Q: The target is gamma-glutamylcyclotransferase from an Alphaproteobacteria bacterium: MPRARVTQQNRPAKLYFAYGSNMHMPSMRIRCPRARLLSTAMLSDWEFFINTQGYASIRPVDDQEVHGALWTIGPREEAALNLYEDIADQLYLRVTVNVISSRETYRDVLTYVATNRRPGRPRAGYMPLVHESAEQLDLPEGYRDFLRTWD

The starting antibody Fv, with heavy (HC) and light (LC) chains each numbered sequentially, is: VH: EVQLVESGGGLVQPGGSLRLSCAASGFTLDDYEMHWVRQAPGKGLEWVAYIRVDWDFMSYADSVKGRFTISADTSKNTAYLQMNSLRAEDTAVYYCAREGSYYDYDSGTLYYSGLDYWGQGTLVTVSS VL: DIQMTQSPSSLSASVGDRVTITCRASQSIINDLAWYQQKPGKAPKLLIYSASSLQSGVPSRFSGSRSGTDFTLTISSLQPEDFATYYCQQYLTIPVTFGQGTKVEIK

In silico complex, binder last:
């Protein structure tokens, strides 16, 4: 099964999976004030990492998982996310993934993957924000421990 | 003047179907998010569903998911709630409501401002 | 889902009294809280949004405040027309959720 596809589709996304700074509810409220948190979710066979520019991303890795926040979004939120992720300069690419919550599987969910895939170190202050968010979202303890390895 | 007028309520047997309408005036429906909220006799308010009309995005309470469908017809400026497989516990007054927003110049963003206009409600009774 | 716990479930007060109703969210909702007034046989009416912002046309005796996940609706001097049931509602997450209501009785 393909893990995810980099999509050139211009169709509006309705759901967005955040695994980094956009898990932080106060920041997301400012960035995308009409986004609403639907649930937490898990992405199978992917792994979180920090790249050499200090930005969070994910990459396909068998038997790993990424946990995050699943947001409802509209066209204005998607446009704001594209600007934040600097799609025009290809800092991140838009991809679609299937994510799993406790209730159901969600298909064709928007997420962003950094073009720089080389592992590096986080910028100062970044991982504390991610840890705060993961705790507030009550992400699995084992996953929160894994995230601490990126400090 | 903003107005919302619900219609389509009535008496229906369990397992039956009913379609509620919410006719909007004084604003363009596709500029807003519309909600259905119900209130069982003597009980509190329970959220049922909403639609982002310009986006055709819908979400439902677990208690109605799979049985109810929210929709909108922008040419008639009207929102709908199709209720199928009705149960006794669906007996309630059903309100439609508009979700407002305000622009915050300091942050340059739009924020939700609650359900600023409500219809008068329409009673749905599900009884043998 | 975020649960909104409202207290008290009912209260009796005299005209002119200061009335306080509280609402606690089961997790952070920032300031995304609204208060509604509902009179018997009528639809709810929005009083307060964003925890403390007064809706247009609502008398200034109504106010809202937040401390963490605790939210308060205050009526500074109760009037006869304030006999109603009051609901809080969070709108940060889906589903949006209401408190169970507080019935305010004049007497």
């Amino acid at each position: 099964m393909p893990r995810a596809r980099v999509t050139q589709q211009n169709r509006p996304a309705k759901l967005y999976f955040a695994y980094g700074s956009n898990m932080h509810m106060p920041s997301m409220r400012i960035r995308c004030p009409r986004a609403r948190l639907l649930s937490t979710a898990m992405l199978s066979d992917w792994e979180f990492f920090i790249n050499t520019q200090g930005y969070a991303s994910i990459r396909p890795v068998d038997d790993q998982e990424v946990h995050g926040a699943l947001w409802t979004i509209g066209p204005r939120e998607e446009a704001a996310l594209n600007l934040y992720e600097d799609i025009a300069d290809q800092l991140y690419l838009r991809v679609t993934v299937n994510v799993i919550s406790s209730r159901e599987t969600y298909r064709d969910v928007l997420t962003y993957v950094a073009t720089n895939r080389r592992p590096g170190r986080p910028r100062a202050g970044y991982m504390p924000l991610v840890h705060e968010s993961a705790e507030q979202l009550d992400l699995p303890e084992g996953y929160r421990d894994f995230l601490r390895t990126w400090d | 003047e903003v107005q919302l007028v619900e219609s389509g309520g009535g008496l229906v047997q369990p397992g039956g179907s009913l379609r509620l309408s919410c006719a909007a005036s004084g604003f363009t429906l596709d500029d807003y998010e519309m909600h259905w909220v119900r209130q069982a006799p003597g009980k509190g308010l329970e959220w049922v569903a909403y639609i982002r009309v310009d986006w055709d995005f819908m979400s439902y309470a677990d208690s109605v998911k799979g049985r109810f469908t929210i929709s909108a017809d922008t040419s008639k400026n009207t929102a709908y709630l199709q209720m199928n497989s009705l149960r006794a516990e669906d007996t309630a007054v059903y309100y439609c409501a508009r979700e407002g927003s305000y622009y915050d110049y300091d942050s340059g963003t739009l924020y939700y401002s609650g359900l600023d206009y409500w219809g008068q409600g329409t009673l749905v009774t599900v009884s043998s | 889902d975020i649960q909104m716990t409202q207290s008290p479930s009912s209260l009796s007060a005299s005209v002119g009294d200061r009335v306080t109703i509280t609402c606690r969210a089961s997790q952070s909702i920032i300031n995304d809280l609204a208060w509604y007034q509902q009179k018997p046989g009528k639809a709810p009416k929005l009083l307060i949004y964003s925890a403390s912002s007064l809706q247009s046309g609502v008398p200034s005796r109504f106010s809202g405040s937040r401390s963490g996940t605790d939210f308060t609706l205050t009526i500074s001097s109760l009037q006869p027309e304030d006999f109603a049931t009051y609901y809080c509602q969070q709108y940060l997450t889906i589903p949006v959720t209401f408190g169970q209501g507080t019935k305010v009785e004049i007497k």

A: All structures and binding effects here are computed, not measured.

Q: HC Phe57 in CDR-H2 rests against target Lys14, Leu15 and Thr72. What does swapping phenylalanine 57 to valine do?

A: The calculation strongly disfavors it and finds no reliable binding arrangement. Valine is probably too short to cover the surface that the ring does.

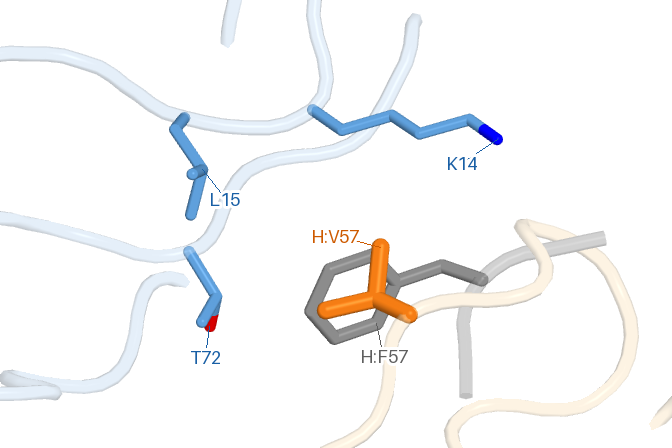
HC phenylalanine 57 to valine near Lys14, Leu15 and Thr72, with the old side chain gray, the new one orange and target residues blue. Here and below, any dashes link polar atoms that lie close in one sampled model; the text follows the consensus of the predictions, so the two can differ.

Q: One variant combines HC arginine 52 to serine, HC glycine 100 to serine and LC isoleucine 94 to leucine. Arg52 pairs with target Glu77, Gly100 has no lasting contact, and Ile94 lies against target Arg36 and Leu38, with a backbone hydrogen bond to Leu37. How does it fare?

A: It is disfavored, and its placement becomes uncertain. Losing the salt bridge may matter, but no single swap can be blamed.

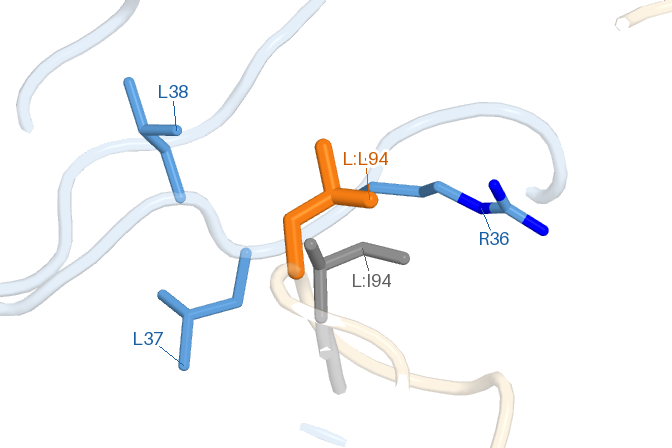
LC isoleucine 94 to leucine, with target Arg36, Leu37 and Leu38.

Q: What about LC isoleucine 30 to alanine, in CDR-L1? Ile30 touches target Met25, Pro26 and Arg29.

A: The calculation disfavors this swap, and no dependable complex emerges. A lone methyl group likely leaves that helical patch poorly covered.

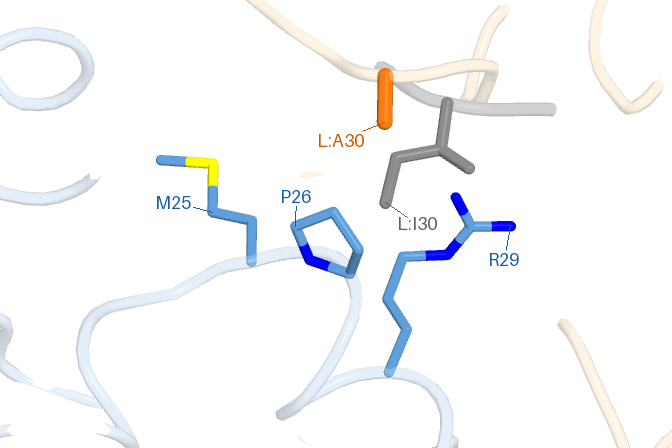
LC isoleucine 30 to alanine, with target Met25, Pro26 and Arg29.

Q: HC Tyr112 in CDR-H3 lies along target Arg34 and Arg36 and hydrogen-bonds to the Arg34 backbone. What happens with tyrosine 112 to glutamine?

A: That is disfavored, leaving the docking in doubt. Glutamine can form hydrogen bonds, but it lacks the broad aromatic face that probably suits these arginines.

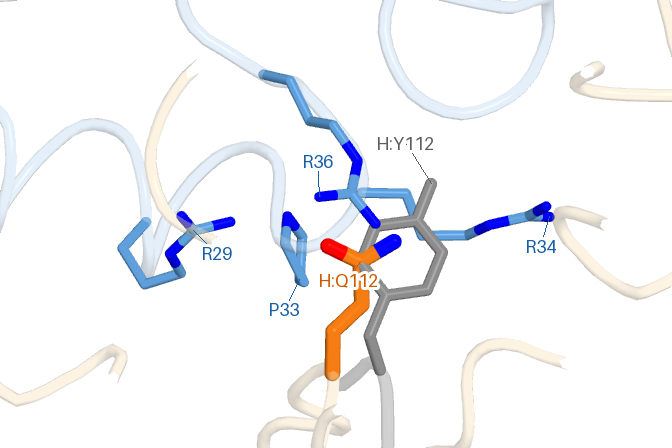
HC tyrosine 112 to glutamine, with target Arg29, Pro33, Arg34 and Arg36.

Q: LC Asp32 sits against target Arg29 in a salt bridge. And aspartate 32 to glutamate?

A: The calculation is indifferent, so the starting design remains the running best. Glutamate keeps both interactions, suggesting that either length of acid works. Elsewhere, HC Ser101 loses a hydrogen bond to target Arg34, and HC Arg52 nears that like charge.

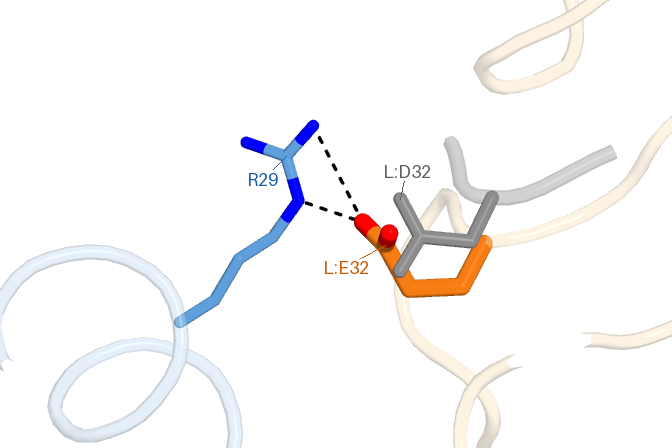
LC aspartate 32 to glutamate, with target Arg29.

Q: Consider HC glutamate 33 to glycine, histidine 35 to asparagine and arginine 52 to valine together. Glu33 in CDR-H1 forms salt bridges with target Arg34 and Arg36, His35 grazes Arg36, and Arg52 pairs with Glu77.

A: This variant is heavily disfavored, with no trustworthy model of the complex. Removing the charged partners is a plausible cause, though the swaps cannot be separated.

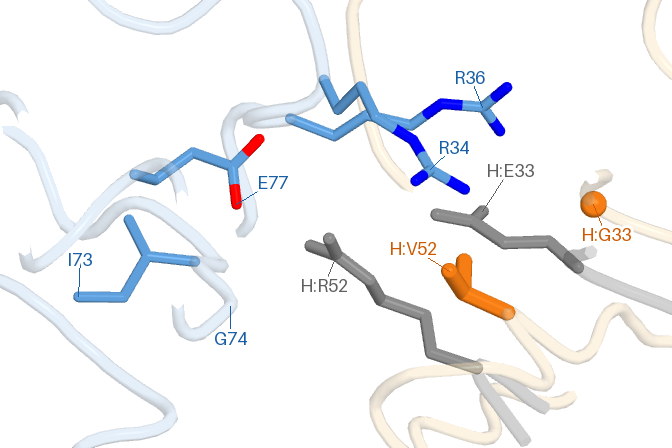
HC arginine 52 to valine and glutamate 33 to glycine, with target Arg34, Arg36 and Glu77.

Q: HC Trp55 in CDR-H2 covers target Pro12, Ala13, Ile73, Gly74 and Pro75. How does tryptophan 55 to glutamine compare?

A: It is disfavored by a wide margin, and the antibody finds no convincing position. This largely nonpolar loop surface probably needs a big, flat side chain.

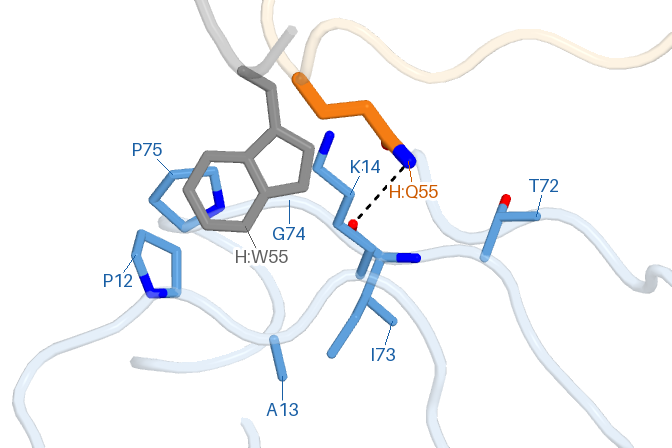
HC tryptophan 55 to glutamine, with target Pro12, Ala13, Ile73, Gly74 and Pro75.

Q: HC Ser59, also in CDR-H2, has no consistent contact with the target. What comes of serine 59 to threonine?

A: The calculation strongly favors it, and it becomes the running best. Thr59 only brushes target Arg103, but the antibody shifts. HC Asp54 gains a salt bridge with target Arg34, and HC Trp55 moves from Pro75 onto Arg34. HC Arg52 nears Arg34 too, while HC Ser101 and Thr109 release target Arg34 and Pro33, respectively. Threonine's own contact hardly explains the gain, which may come from this reseating.

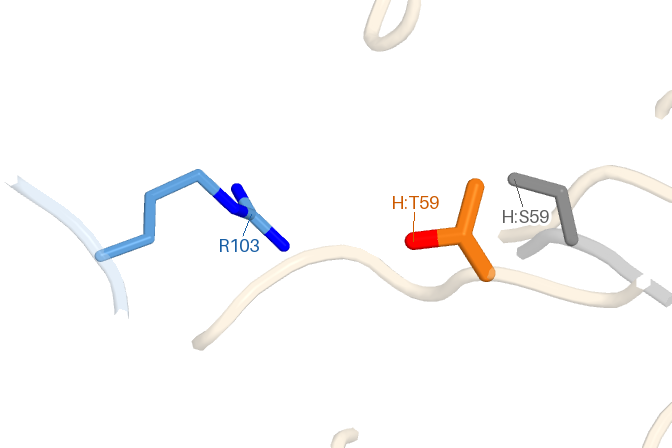
HC serine 59 to threonine, with target Arg103.

Q: With HC Asp54 now paired with target Arg34, what does aspartate 54 to glutamate do?

A: It is neither favored nor disfavored, and is not kept. The salt bridge persists, so the extra reach seems to add little here.

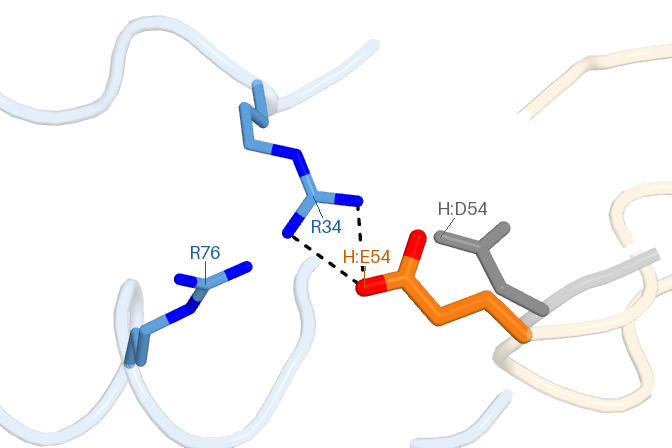
HC aspartate 54 to glutamate, with target Arg34 and Arg76.

Q: LC Ile94 in CDR-L3 still contacts target Arg36 and Leu38 and bonds to the Leu37 backbone. What about isoleucine 94 to glycine?

A: Glycine is favored by the calculation and joins Thr59 in the running best. The backbone bond survives, while LC Thr93 gains a backbone hydrogen bond to target Arg36 and contact with Leu38. Removing the side chain may let the loop fit this strand more closely. In the framework, HC Lys65 gains a hydrogen bond to the target Arg103 backbone, and HC Asp62 loses its salt bridge with that arginine.

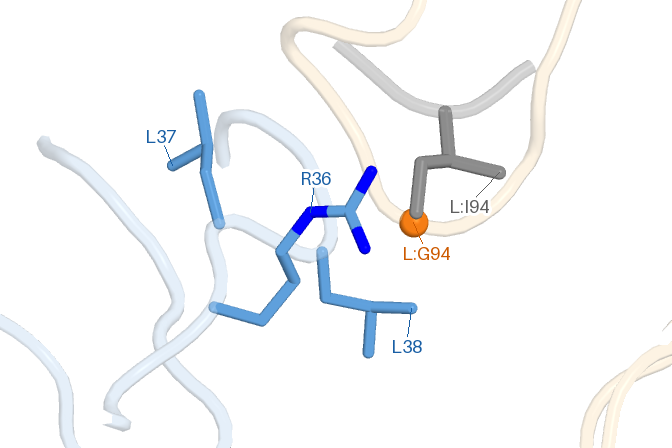
LC isoleucine 94 to glycine, with target Arg36, Leu37 and Leu38.

Q: LC Asp32 retains its salt bridge with target Arg29. How does aspartate 32 to glutamine turn out?

A: The calculation disfavors it. Glutamine makes only glancing contact with Arg29. Since the similarly sized glutamate is tolerated, the negative charge is probably what counts.

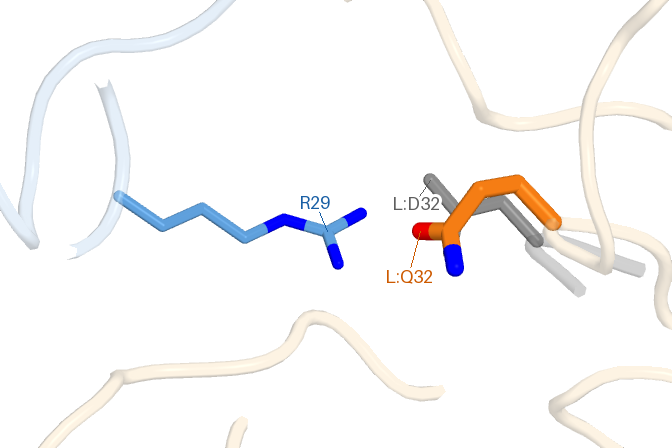
LC aspartate 32 to glutamine, with target Arg29.

Q: HC Tyr50 in CDR-H2 just skims target Leu38. And tyrosine 50 to methionine?

A: The prediction is essentially unchanged, so tyrosine stays. Methionine has no persistent target contact, suggesting that the light touch contributes little.

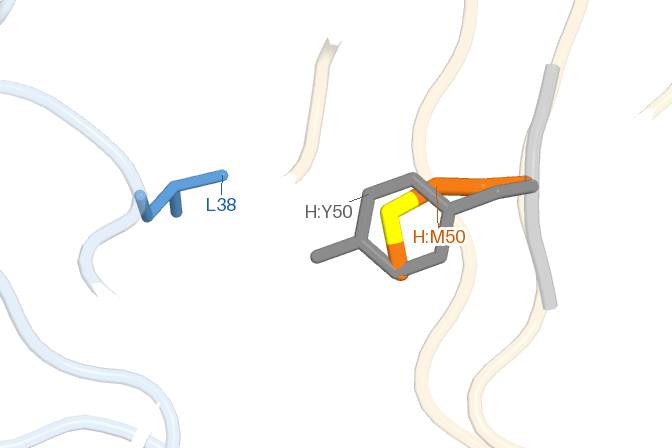
HC tyrosine 50 to methionine, with target Leu38.

Q: Take HC glutamate 33 to aspartate, HC aspartate 54 to glutamate and LC serine 28 to leucine together. Glu33 pairs with target Arg36 and Asp54 with Arg34, while Ser28 touches Gln136 and makes a backbone hydrogen bond to it. What is the result?

A: The combination is favored, and all three swaps enter the running best. Asp33 keeps its salt bridge, Leu28 keeps serine's contacts, and Glu54 reaches target Arg76 as well as Arg34, although HC Arg52 now also approaches target Arg36. The added charge pairing may help, but Glu54 alone is neutral in the earlier variant, so no single swap earns the credit.

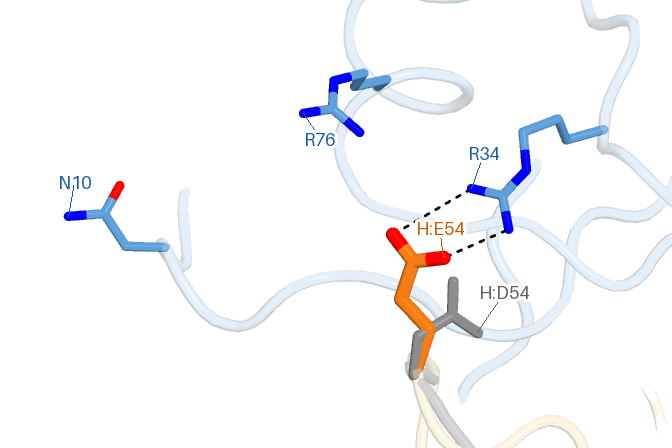
HC aspartate 54 to glutamate, with target Asn10, Arg34 and Arg76.

Q: LC Gly94 meets target Leu37 backbone to backbone. What happens with glycine 94 to lysine?

A: The calculation sharply disfavors this variant. Lysine puts a positive charge beside target Arg36, and the antibody shifts, with Lys94 touching Leu38 and bonding to its backbone instead. LC Thr93 picks up target Ser39, but LC Gln27 and Leu28 lose their hydrogen bonds to target Gln136, and LC Leu92 leaves Met25. Repulsion and bulk probably displace the light chain.

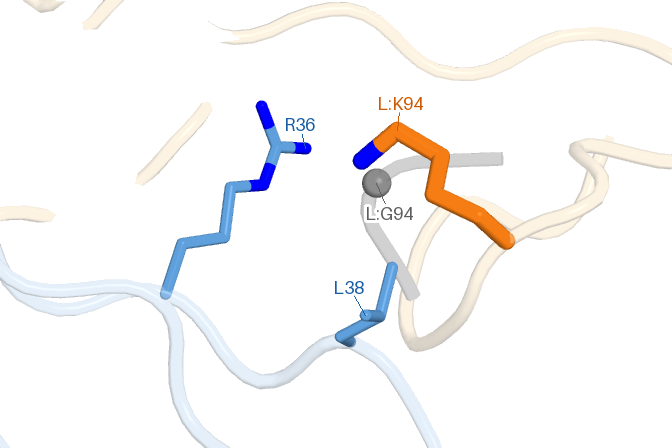
LC glycine 94 to lysine, with target Arg36 and Leu38 and the old binder overlaid on the new pose.

Q: HC Tyr50 now lightly touches target Arg36 and Thr72. How does tyrosine 50 to histidine fare?

A: Histidine is disfavored and makes no stable target contact. Methionine also lacks one yet is tolerated, so contacts do not explain the difference. The smaller, more polar ring may support the surrounding antibody loops less well.

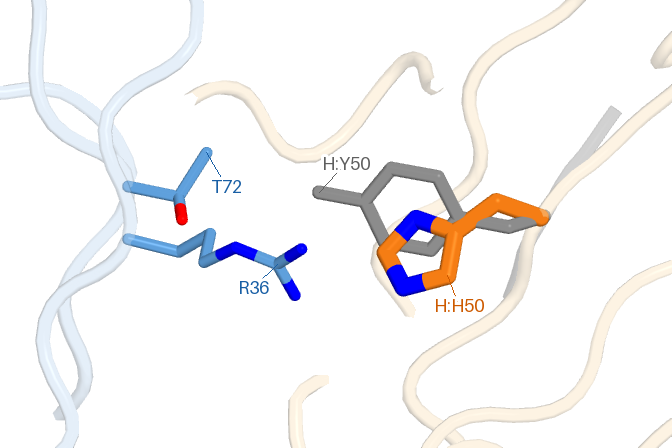
HC tyrosine 50 to histidine, with target Arg36 and Thr72.

Q: Which design is best overall?

A: It carries HC Asp33, Glu54 and Thr59 with LC Leu28 and Gly94. The calculation strongly favors it over the start and models its interface with confidence. Its sequence is: VH: EVQLVESGGGLVQPGGSLRLSCAASGFTLDDYDMHWVRQAPGKGLEWVAYIRVEWDFMTYADSVKGRFTISADTSKNTAYLQMNSLRAEDTAVYYCAREGSYYDYDSGTLYYSGLDYWGQGTLVTVSS VL: DIQMTQSPSSLSASVGDRVTITCRASQLIINDLAWYQQKPGKAPKLLIYSASSLQSGVPSRFSGSRSGTDFTLTISSLQPEDFATYYCQQYLTGPVTFGQGTKVEIK

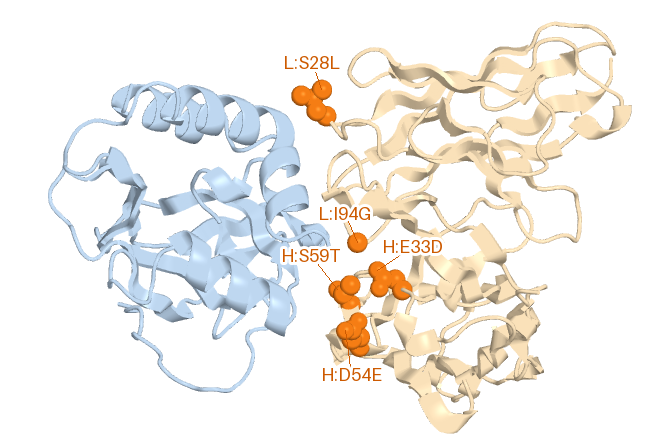
The final complex, with the target pale blue, the binder pale orange and side chains that differ from the start as orange spheres.

Q: What does this target want from a binder?

A: The predictions favor acids facing its arginines: LC Asp32 or glutamate at Arg29, HC Asp33 and Glu99 at Arg36, and HC Glu54 at Arg34 and Arg76. They also favor substantial packing groups: HC Trp55 over target Thr72 to Gly74, HC Phe57 against Leu38 and Thr72, HC Tyr112 along Arg36, and LC Ile30 on Met25.

Along the target strand from Arg36 to Leu38, the preferred fit uses backbone hydrogen bonds from CDR-L3, with glycine at LC 94. Threonine is favored at HC 59, where it ends up against target Leu38. The predictions argue against shrinking the packing residues or trading their rings for glutamine, neutralizing LC 32, placing histidine at HC 50, or bringing lysine at LC 94 up against target Arg36.